Our target is a TSCPD domain-containing protein from the Asgard group: MTETEYTYNPADGTDTCKISFNFELIEEEGKIIIKQLTIDGEKGCIGHNKSISLLVRDRVIQDLPIEELKEAGCKRASSCSQELAKALELLLKSRNELLE

Our starting binder is an antibody Fv: VH: QVQLQQSDAELVKPGASVKISCKASGYTFTNHRIHWAKQKPEQGLEWIGYIDPEDGETKYNEKFKGKATLTADKSSSTAYMQLNSLTSEDSAVYFCKRDKNNHWGQGTTLTVSS VL: DIQMTQSPASLSVSVGETVTITCRASENSGNFNAWYQQKQGKSPQLLVYAGFLLLDGVPSRFSGSGSGTQYSLKINSLQSEDFGSYYCQHHEDGVQTFGGGTRLEIK

The predicted pose of the binder on its target:
């Protein structure tokens, strides 16, 4: 099994905390597993982002509550949770068009 | 196990039409689209279009509109591609492919010769 | 529709060498890029999806990368079973576009 790096950055021009999501992923038996998430940036909610990184470790992306993450807003137009949901959806949509 | 079995190679004359079949087994035929692609030795793969066997919905690459017609028969679990007004440019190997996963037919060689 | 321009068209290399195959998209294709391997006489097989994620069972000497309009497949330490043809693909909402292919020949 080979870990693959996936970096997602919120779109320029969107009102976000401008943090980067850096995933280390593997695929095993059709499941995409987060081996590590690192969230980089000075403007995010440090405790929240560290908690997310710890909670998603070793989780299967297909099992994560992506629809609920879309609802987890903050005062910004798009929260870190909503951007995480976008990062995960993009990856799954691309995979599912070819494999699911 | 999923299989897509295509019809045998065809040798045809210019101006004719041909109908290539793709018989599916090992899954519920109406649950997946069937895509078609053309491959020439020097030109790689070209996507032709797809058909959804459930309702007959099709979508075509603009390049192949008028050239190719895609149909499906639920009762035989078979998709078809008809190619019209054949020219030497239509000589190629044609593949069917199920959407999702790596399930391709074995290919059907079409030779258009005067 | 998006166009994919793949290079090189063919390449002769020795076992153990590193190979890079490049695909240029006519517009930003995001993560909707894939790479296929086709061995002679066989149908294409998926190697890489989402631009960089290796399908389970694909050797780690393969890697996908890229951003914007340029995408690459790299094969480190080429093995004899790696020869064949390679295709990039963009896919979106059922529409598929393939690159012209690269024949990889082992010297």
């Amino acid at each position: 099994m080979t870990e693959t790096e996936y970096t997602y950055n919120p779109a320029d021009g969107t009102d976000t905390c401008k943090i980067s999501f850096n995933f280390e992923l593997i695929e095993e038996e059709g499941k995409i597993i987060i081996k590590q998430l690192t969230i980089d940036g000075e403007k995010g909610c440090i405790g929240h982002n560290k908690s997310i990184s710890l909670l998603v470790r070793d989780r299967v992306i297909q099992d994560l509550p992506i629809e609920e993450l879309k609802e987890a807003g903050c005062k910004r137009a798009s929260s870190c949770s909503q951007e995480l949901a976008k990062a995960l959806e993009l990856l799954l949509k691309s995979r599912n068009e070819l494999l699911e | 196990q999923v299989q897509l079995q295509q019809s045998d190679a065809e040798l045809v004359k210019p101006g004719a039409s041909v109908k290539i079949s793709c018989k599916a087994s090992g899954y519920t035929f109406t649950n997946h689209r069937i895509h078609w692609a053309k491959q020439k030795p020097e030109q790689g793969l070209e996507w032709i279009g797809y058909i959804d066997p459930e309702d007959g919905e099709t979508k075509y690459n603009e390049k192949f509109k008028g050239k190719a017609t895609l149909t499906a028969d639920k009762s035989s679990s078979t998709a078809y591609m008809q190619l019209n007004s054949l020219t030497s440019e239509d000589s190629a190997v044609y593949f069917c492919k199920r959407d999702k996963n790596n399930h391709w037919g074995q290919g059907t060689t079409l030779t258009v010769s005067s | 529709d998006i166009q994919m321009t793949q290079s090189p068209a063919s390449l002769s290399v020795s076992v153990g060498e590193t190979v890079t195959i490049t695909c240029r998209a006519s517009e930003n294709s995001g993560n909707f890029n894939a790479w296929y391997q086709q061995k002679q006489g066989k149908s294409p097989q998926l190697l890489v999806y989402a631009g960089f994620l290796l399908l389970d069972g694909v050797p780690s000497r393969f890697s996908g990368s890229g951003s914007g309009t340029q995408y690459s497949l790299k094969i480190n330490s080429l093995q004899s079973e790696d020869f064949g043809s390679y295709y990039c693909q963009h896919h979106e909402d059922g529409v598929q576009t393939f690159g012209g292919g690269t024949r990889l020949e082992i010297k």

Numbering is sequential along each chain, and antibody residues are marked heavy or light. The site combines the target's last helix, including Leu90 to Leu99, with strands carrying Thr4, Tyr6, Leu25, Glu27 and Ile32. The light chain covers most of it, while heavy CDR-H3 meets the end of the helix. Every structure and change in binding we discuss is computed rather than measured.

## Candidate 1

We begin with light Asn31 to Tyr, Tyr49 to Arg and Phe52 to Lys. Light Asn31 touches target Leu90 and Ser94, light Tyr49 meets Glu27, Arg95 and Leu99, and light Phe52 covers Thr4, Tyr6 and Leu91.

Against the target, this variant is predicted to perform far worse than the starting design. No reliable pose emerges. Putting charges in place of two interface rings may be costly, though we cannot separate the mutations.

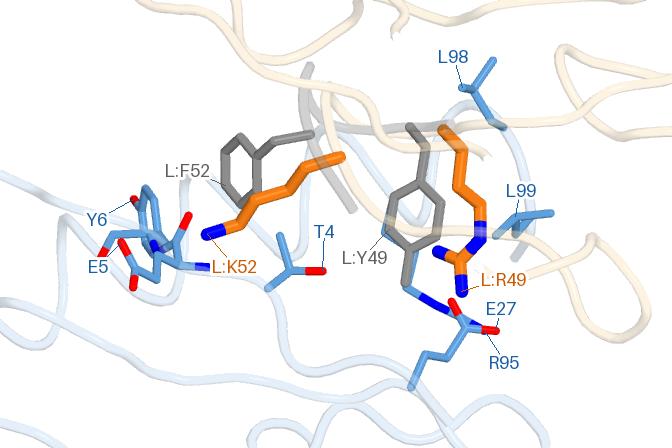
Light Tyr49 to Arg and Phe52 to Lys, overlaid on the earlier pose, with old side chains gray, new ones orange, and target residues such as Tyr6, Glu27 and Arg95 blue. Here and below, any dashes link polar atoms that lie close in one sampled model; the description keeps to bonds found in a majority of the models.

## Candidate 2

Now take light Tyr49 to Gln alone. This framework tyrosine hydrogen-bonds to target Glu27 and Arg95 and lies against Leu99.

For this variant, predicted binding deteriorates sharply, and the complex cannot be placed with confidence. Glutamine can still form hydrogen bonds, so what it lacks is probably the ring's reach and flat surface.

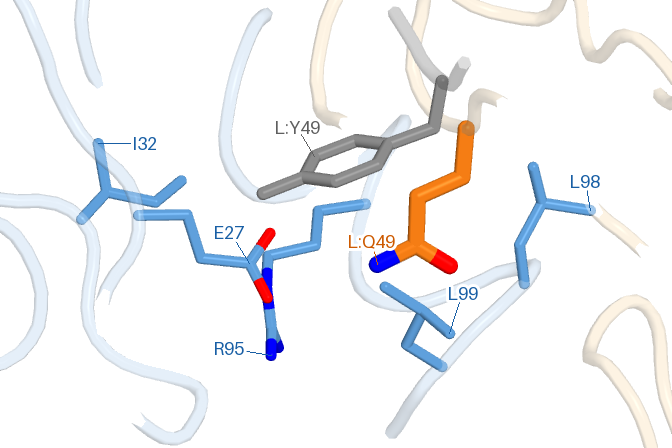
Light Tyr49 to Gln, overlaid on the earlier pose near target Glu27, Arg95 and Leu99.

## Candidate 3

Next comes light Asn31 to Tyr by itself, in CDR-L1. The asparagine rests on target Leu90, and its backbone bonds to Ser94.

The modelled affinity exceeds that of the starting design, so we carry this mutation forward. Tyrosine keeps those contacts, reaches target Tyr6 and hydrogen-bonds to the backbone of Thr7. It probably helps by bridging helix and strand.

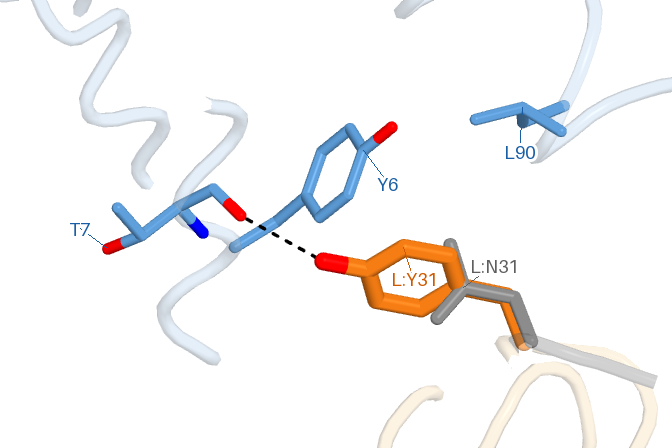
Light Asn31 to Tyr, with target Tyr6, Thr7 and Leu90.

## Candidate 4

Here we pair heavy Asp52 to Asn, in CDR-H2, with light Asn33 to Leu, in CDR-L1. Neither original residue touches the target steadily.

This variant is predicted to perform better than the best design so far, and both mutations stay. The new residues make no steady contact either. Heavy Asn101 gains a hydrogen bond to the backbone of target Glu100, but direct contacts at the mutated positions cannot explain the gain.

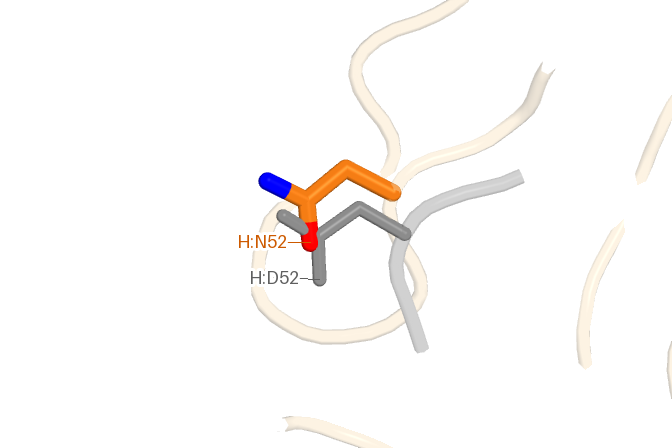
Heavy Asp52 to Asn, with no target residue close enough to draw.

## Candidate 5

Now we have heavy Asn101 to Gly, in CDR-H3, and light Phe52 to Leu, in CDR-L2. The asparagine contacts target Leu98, Leu99 and Glu100; the phenylalanine covers Thr4, Tyr6, Leu25 and Leu91.

Predicted binding improves, and we keep both. Glycine preserves the backbone-to-backbone bond with target Leu98, leucine retains Thr4 and Tyr6, and heavy Lys100 newly engages target Glu97. Smaller side chains may let their neighbors settle more comfortably.

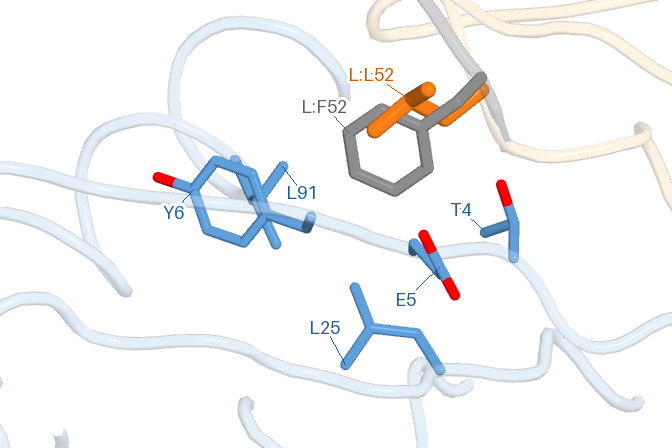
Light Phe52 to Leu, with target Thr4, Tyr6, Leu25 and Leu91.

## Candidate 6

Consider light Gly30 to Ala with light His91 to Arg. The glycine grazes target Leu90, while the CDR-L3 histidine sits against Ser94, Glu97 and Leu98 and hydrogen-bonds to Glu97.

The computed affinity trails far behind that of the best design so far, with no dependable pose. Arginine might seem a natural partner for glutamate, but it may be too long here. The alanine could also contribute.

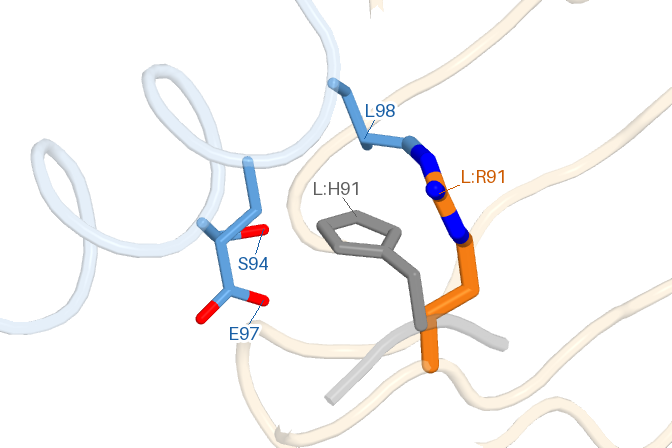
Light His91 to Arg, with target Ser94, Glu97 and Leu98.

## Candidate 7

In CDR-L2, we combine light Leu52 to Phe and Leu55 to Ile. The first leucine touches target Thr4 and Tyr6, the second Leu99.

Against the target, this variant is expected to perform worse. Phenylalanine regains target Leu25 and Leu91, and isoleucine keeps Leu99, but heavy Lys100 loses its hold on Glu97 and Glu100. Extra packing in one place may come at a cost elsewhere.

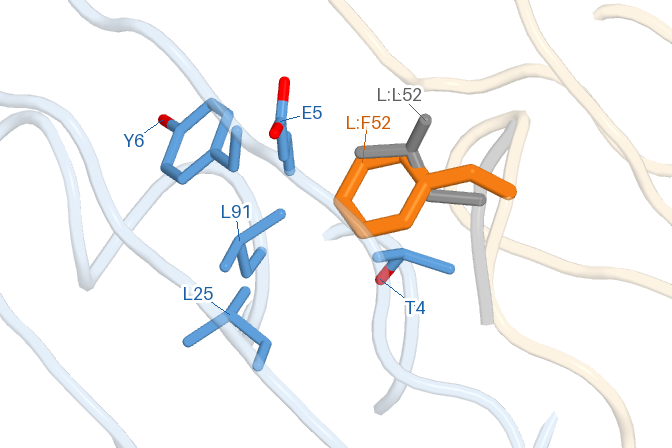
Light Leu52 to Phe, with target Thr4, Tyr6, Leu25 and Leu91.

## Candidate 8

This time light Leu52 to Phe comes with light Gly30 to Pro. The leucine meets target Thr4 and Tyr6, and the glycine just brushes Leu90.

Modelled binding deteriorates. Proline makes no steady contact, phenylalanine touches only target Tyr6, and light Tyr31 trades its bond to Thr7 for one to Asn9. Heavy Lys100 again loses target Glu97. Proline may reshape CDR-L1, although either mutation could be responsible.

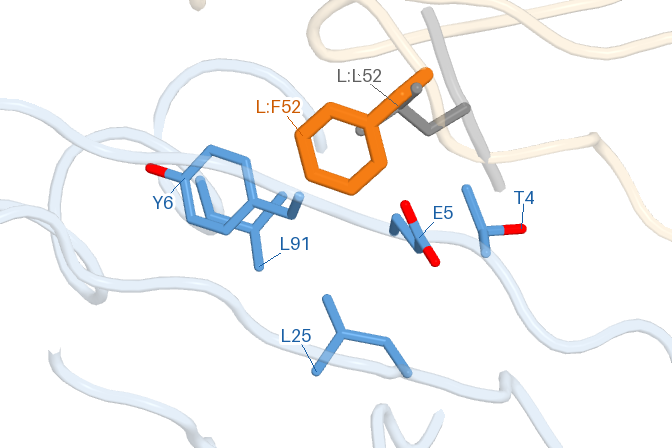
Light Leu52 to Phe, beside target Thr4, Tyr6, Leu25 and Leu91.

## Candidate 9

Next are light Ser29 to Ile, Phe32 to Asn and Asp93 to Gly. The serine has no steady contact, and the phenylalanine lies on target Leu90, Lys93 and Ser94. The aspartate's backbone bonds to target Glu97, bringing like charges close.

The predicted affinity exceeds that of the best design so far, and all three go forward. Isoleucine makes no steady contact, asparagine only skims target Ser94, and light Ala50 now meets Leu91. Glycine keeps the backbone bond without the charge repulsion, a plausible benefit that we never see in isolation.

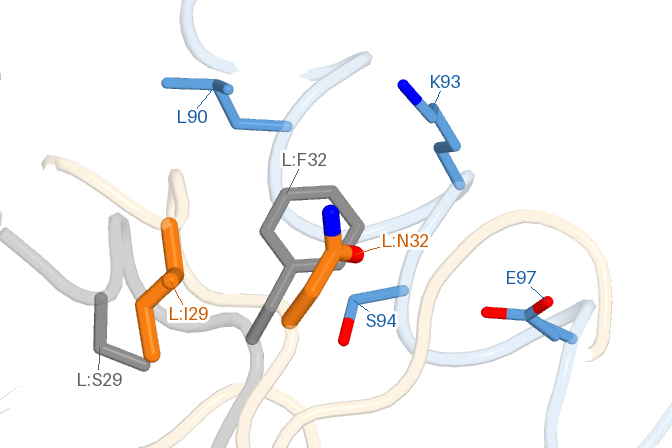
Light Phe32 to Asn and Ser29 to Ile, with target Leu90, Lys93, Ser94 and Glu97.

## Candidate 10

We turn to heavy Gly101 to Gln with light Tyr49 to Leu. The glycine bonds to the backbone of target Leu98, and the tyrosine lies against Glu27, Arg95 and Leu99.

This variant is predicted to perform far worse. Glutamine keeps the bond and adds target Leu99; leucine picks up Leu98 but loses Glu27. Given candidate 2, the missing ring is the likelier cause.

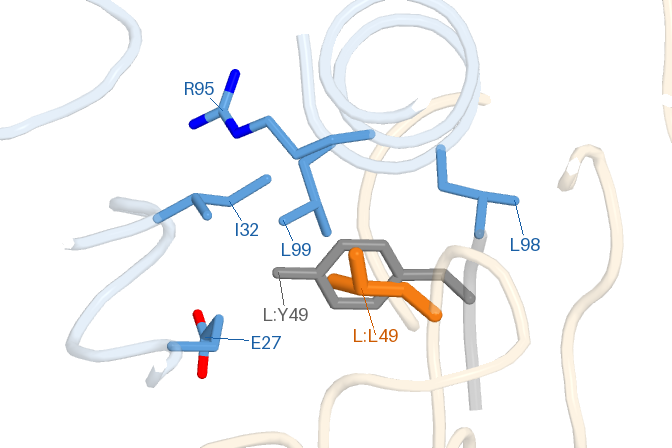
Light Tyr49 to Leu, with target Glu27, Arg95, Leu98 and Leu99.

## Candidate 11

Now take light Tyr31 to Lys, Asn32 to Phe and Leu52 to Phe. The tyrosine covers target Tyr6, Leu90 and Leu91, the asparagine grazes Ser94, and the leucine meets Thr4 and Tyr6.

Computed binding deteriorates greatly. Both phenylalanines add contacts, yet neither light Lys31 nor light Ala50 reaches target Leu91. Lysine may be a poor substitute for the bridging ring, and the added bulk may disturb the fit.

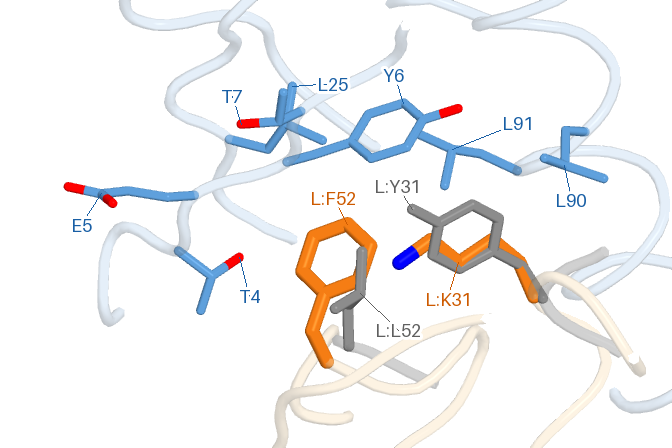
Light Tyr31 to Lys and Leu52 to Phe, with target Thr4, Tyr6, Leu90 and Leu91.

## Candidate 12

Here is a single mutation in CDR-L2, light Ala50 to Trp. The alanine's methyl group rests against target Leu91.

The expected affinity falls far short of the best design so far, and no convincing pose appears. Most likely there is no room for an indole ring so close to the helix.

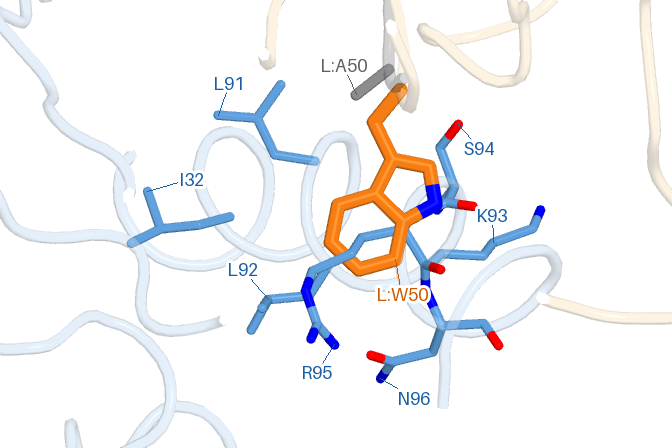
Light Ala50 to Trp, overlaid on the earlier pose near target Leu91, Ser94 and Arg95.

## Candidate 13

This candidate combines light Gly30 to Phe, Leu52 to Tyr and Leu55 to Ala. In that order, the originals brush target Leu90, touch Thr4 and Tyr6, and cover Leu99.

Against the target, it is predicted to perform far worse. Without a trustworthy pose, we can only suggest crowding by the new rings or lost cover for target Leu99.

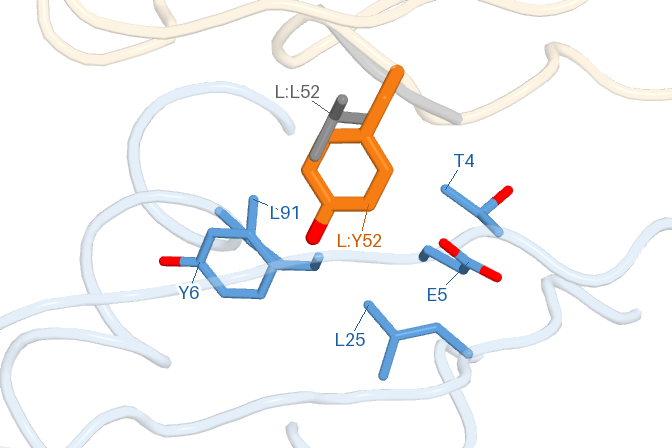
Light Leu52 to Tyr, overlaid on the earlier pose near target Thr4, Tyr6 and Leu91.

## Candidate 14

Next we have light Tyr31 to Arg and Tyr49 to Asp. The first ring spans target Tyr6, Leu90 and Leu91, the second Glu27, Arg95 and Leu99.

Predicted binding deteriorates steeply, leaving the pose uncertain. Charged groups are costly to bury against leucines, and the aspartate might also repel target Glu27.

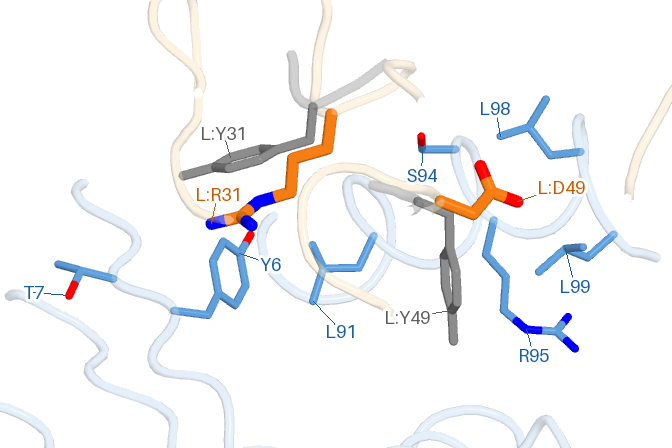
Light Tyr31 to Arg and Tyr49 to Asp, overlaid on the earlier pose near target Tyr6, Leu91, Arg95 and Leu99.

## Candidate 15

From those same contacts, consider light Tyr31 to Phe and Tyr49 to Arg.

The modelled affinity trails that of the best design so far by a wide margin, and the pose shifts. Phenylalanine preserves its predecessor's contacts, which points suspicion at the arginine. It forms a salt bridge with target Glu27 but also approaches the positive Arg95, so repulsion and the lost ring probably outweigh that pairing.

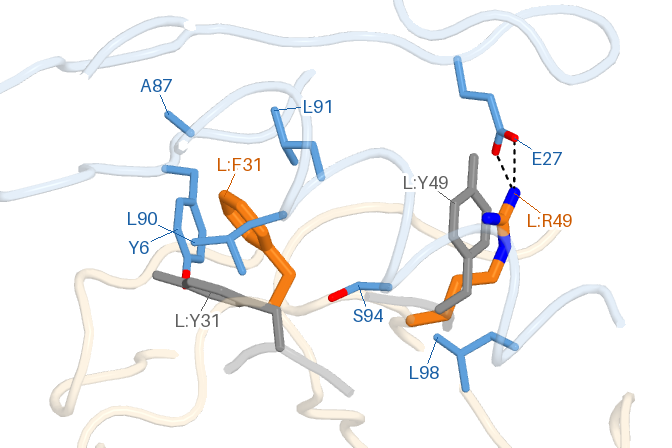
Light Tyr31 to Phe and Tyr49 to Arg, with target Tyr6, Glu27, Leu90 and Leu98.

## Candidate 16

Back in CDR-L2, we have light Leu52 to Arg and Leu55 to Trp. The first leucine contacts target Thr4 and Tyr6, the second Leu99.

This variant is expected to perform far worse, and it yields no reliable structure. A charge against the strand or a bulky ring against the helix could each be the cause.

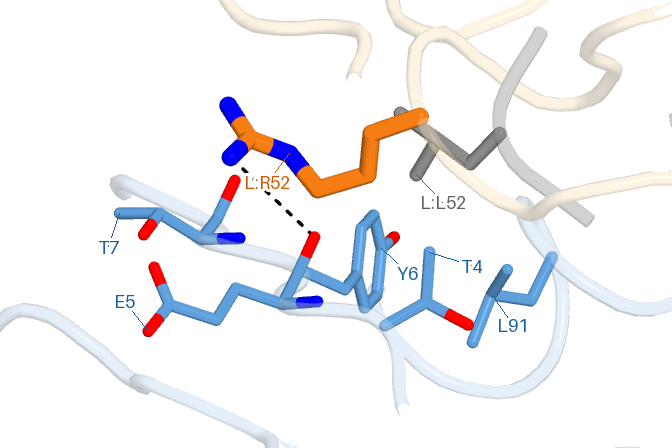
Light Leu52 to Arg, with target Thr4, Glu5, Tyr6 and Leu91.

## Candidate 17

Now consider light Leu52 to Met and Leu54 to Phe. The first sits on target Thr4 and Tyr6, the second on Thr2.

Computed binding deteriorates sharply. Methionine adds target Leu91 and a backbone bond to Thr4, while phenylalanine makes only glancing contacts. Heavy Lys100 loses target Glu97, suggesting a disturbed fit, but the contacts hardly explain so large a drop.

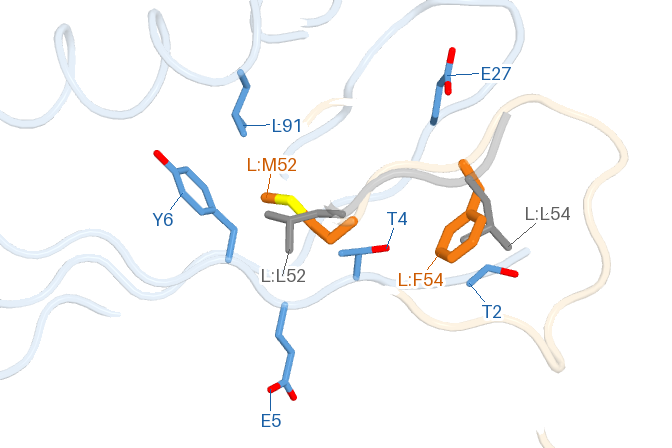
Light Leu52 to Met and Leu54 to Phe, with target Thr2, Thr4, Tyr6 and Glu27.

## What the predictions favor

The best design overall is candidate 9: VH: QVQLQQSDAELVKPGASVKISCKASGYTFTNHRIHWAKQKPEQGLEWIGYINPEDGETKYNEKFKGKATLTADKSSSTAYMQLNSLTSEDSAVYFCKRDKGNHWGQGTTLTVSS VL: DIQMTQSPASLSVSVGETVTITCRASENIGYNLAWYQQKQGKSPQLLVYAGLLLLDGVPSRFSGSGSGTQYSLKINSLQSEDFGSYYCQHHEGGVQTFGGGTRLEIK

It carries heavy Asn52 and Gly101, with light Ile29, Tyr31, Asn32, Leu33, Leu52 and Gly93, and is predicted to bind far better than the starting design.

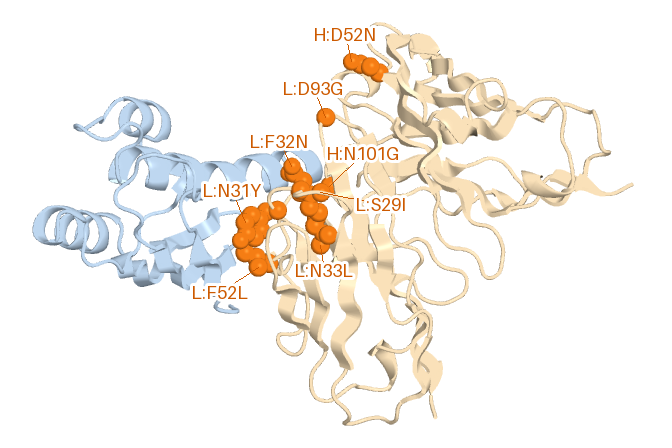
The final complex, with the target pale blue, the binder pale orange, and side chains that differ from the start as orange spheres.

So what does this target want? The clearest predictions, from single mutations, favor tyrosine at light 31 to bridge strand and helix, tyrosine at light 49 against target Glu27, Arg95 and Leu99, and a small residue at light 50 beside Leu91.

Less certainly, because these changed in groups, they favor leucines at light 52, 54 and 55, histidine at light 91, and glycines at light 30, light 93 and heavy 101. Hydrogen bonds involving backbone atoms tie heavy Lys100, heavy Gly101 and CDR-L3 to the end of the target helix.

The predictions argue against replacing either tyrosine with a charge, enlarging the side chains of CDR-L2, and perhaps placing an acid beside target Glu97. Added contacts alone are a poor guide here, since several candidates gain them locally and still lose predicted affinity.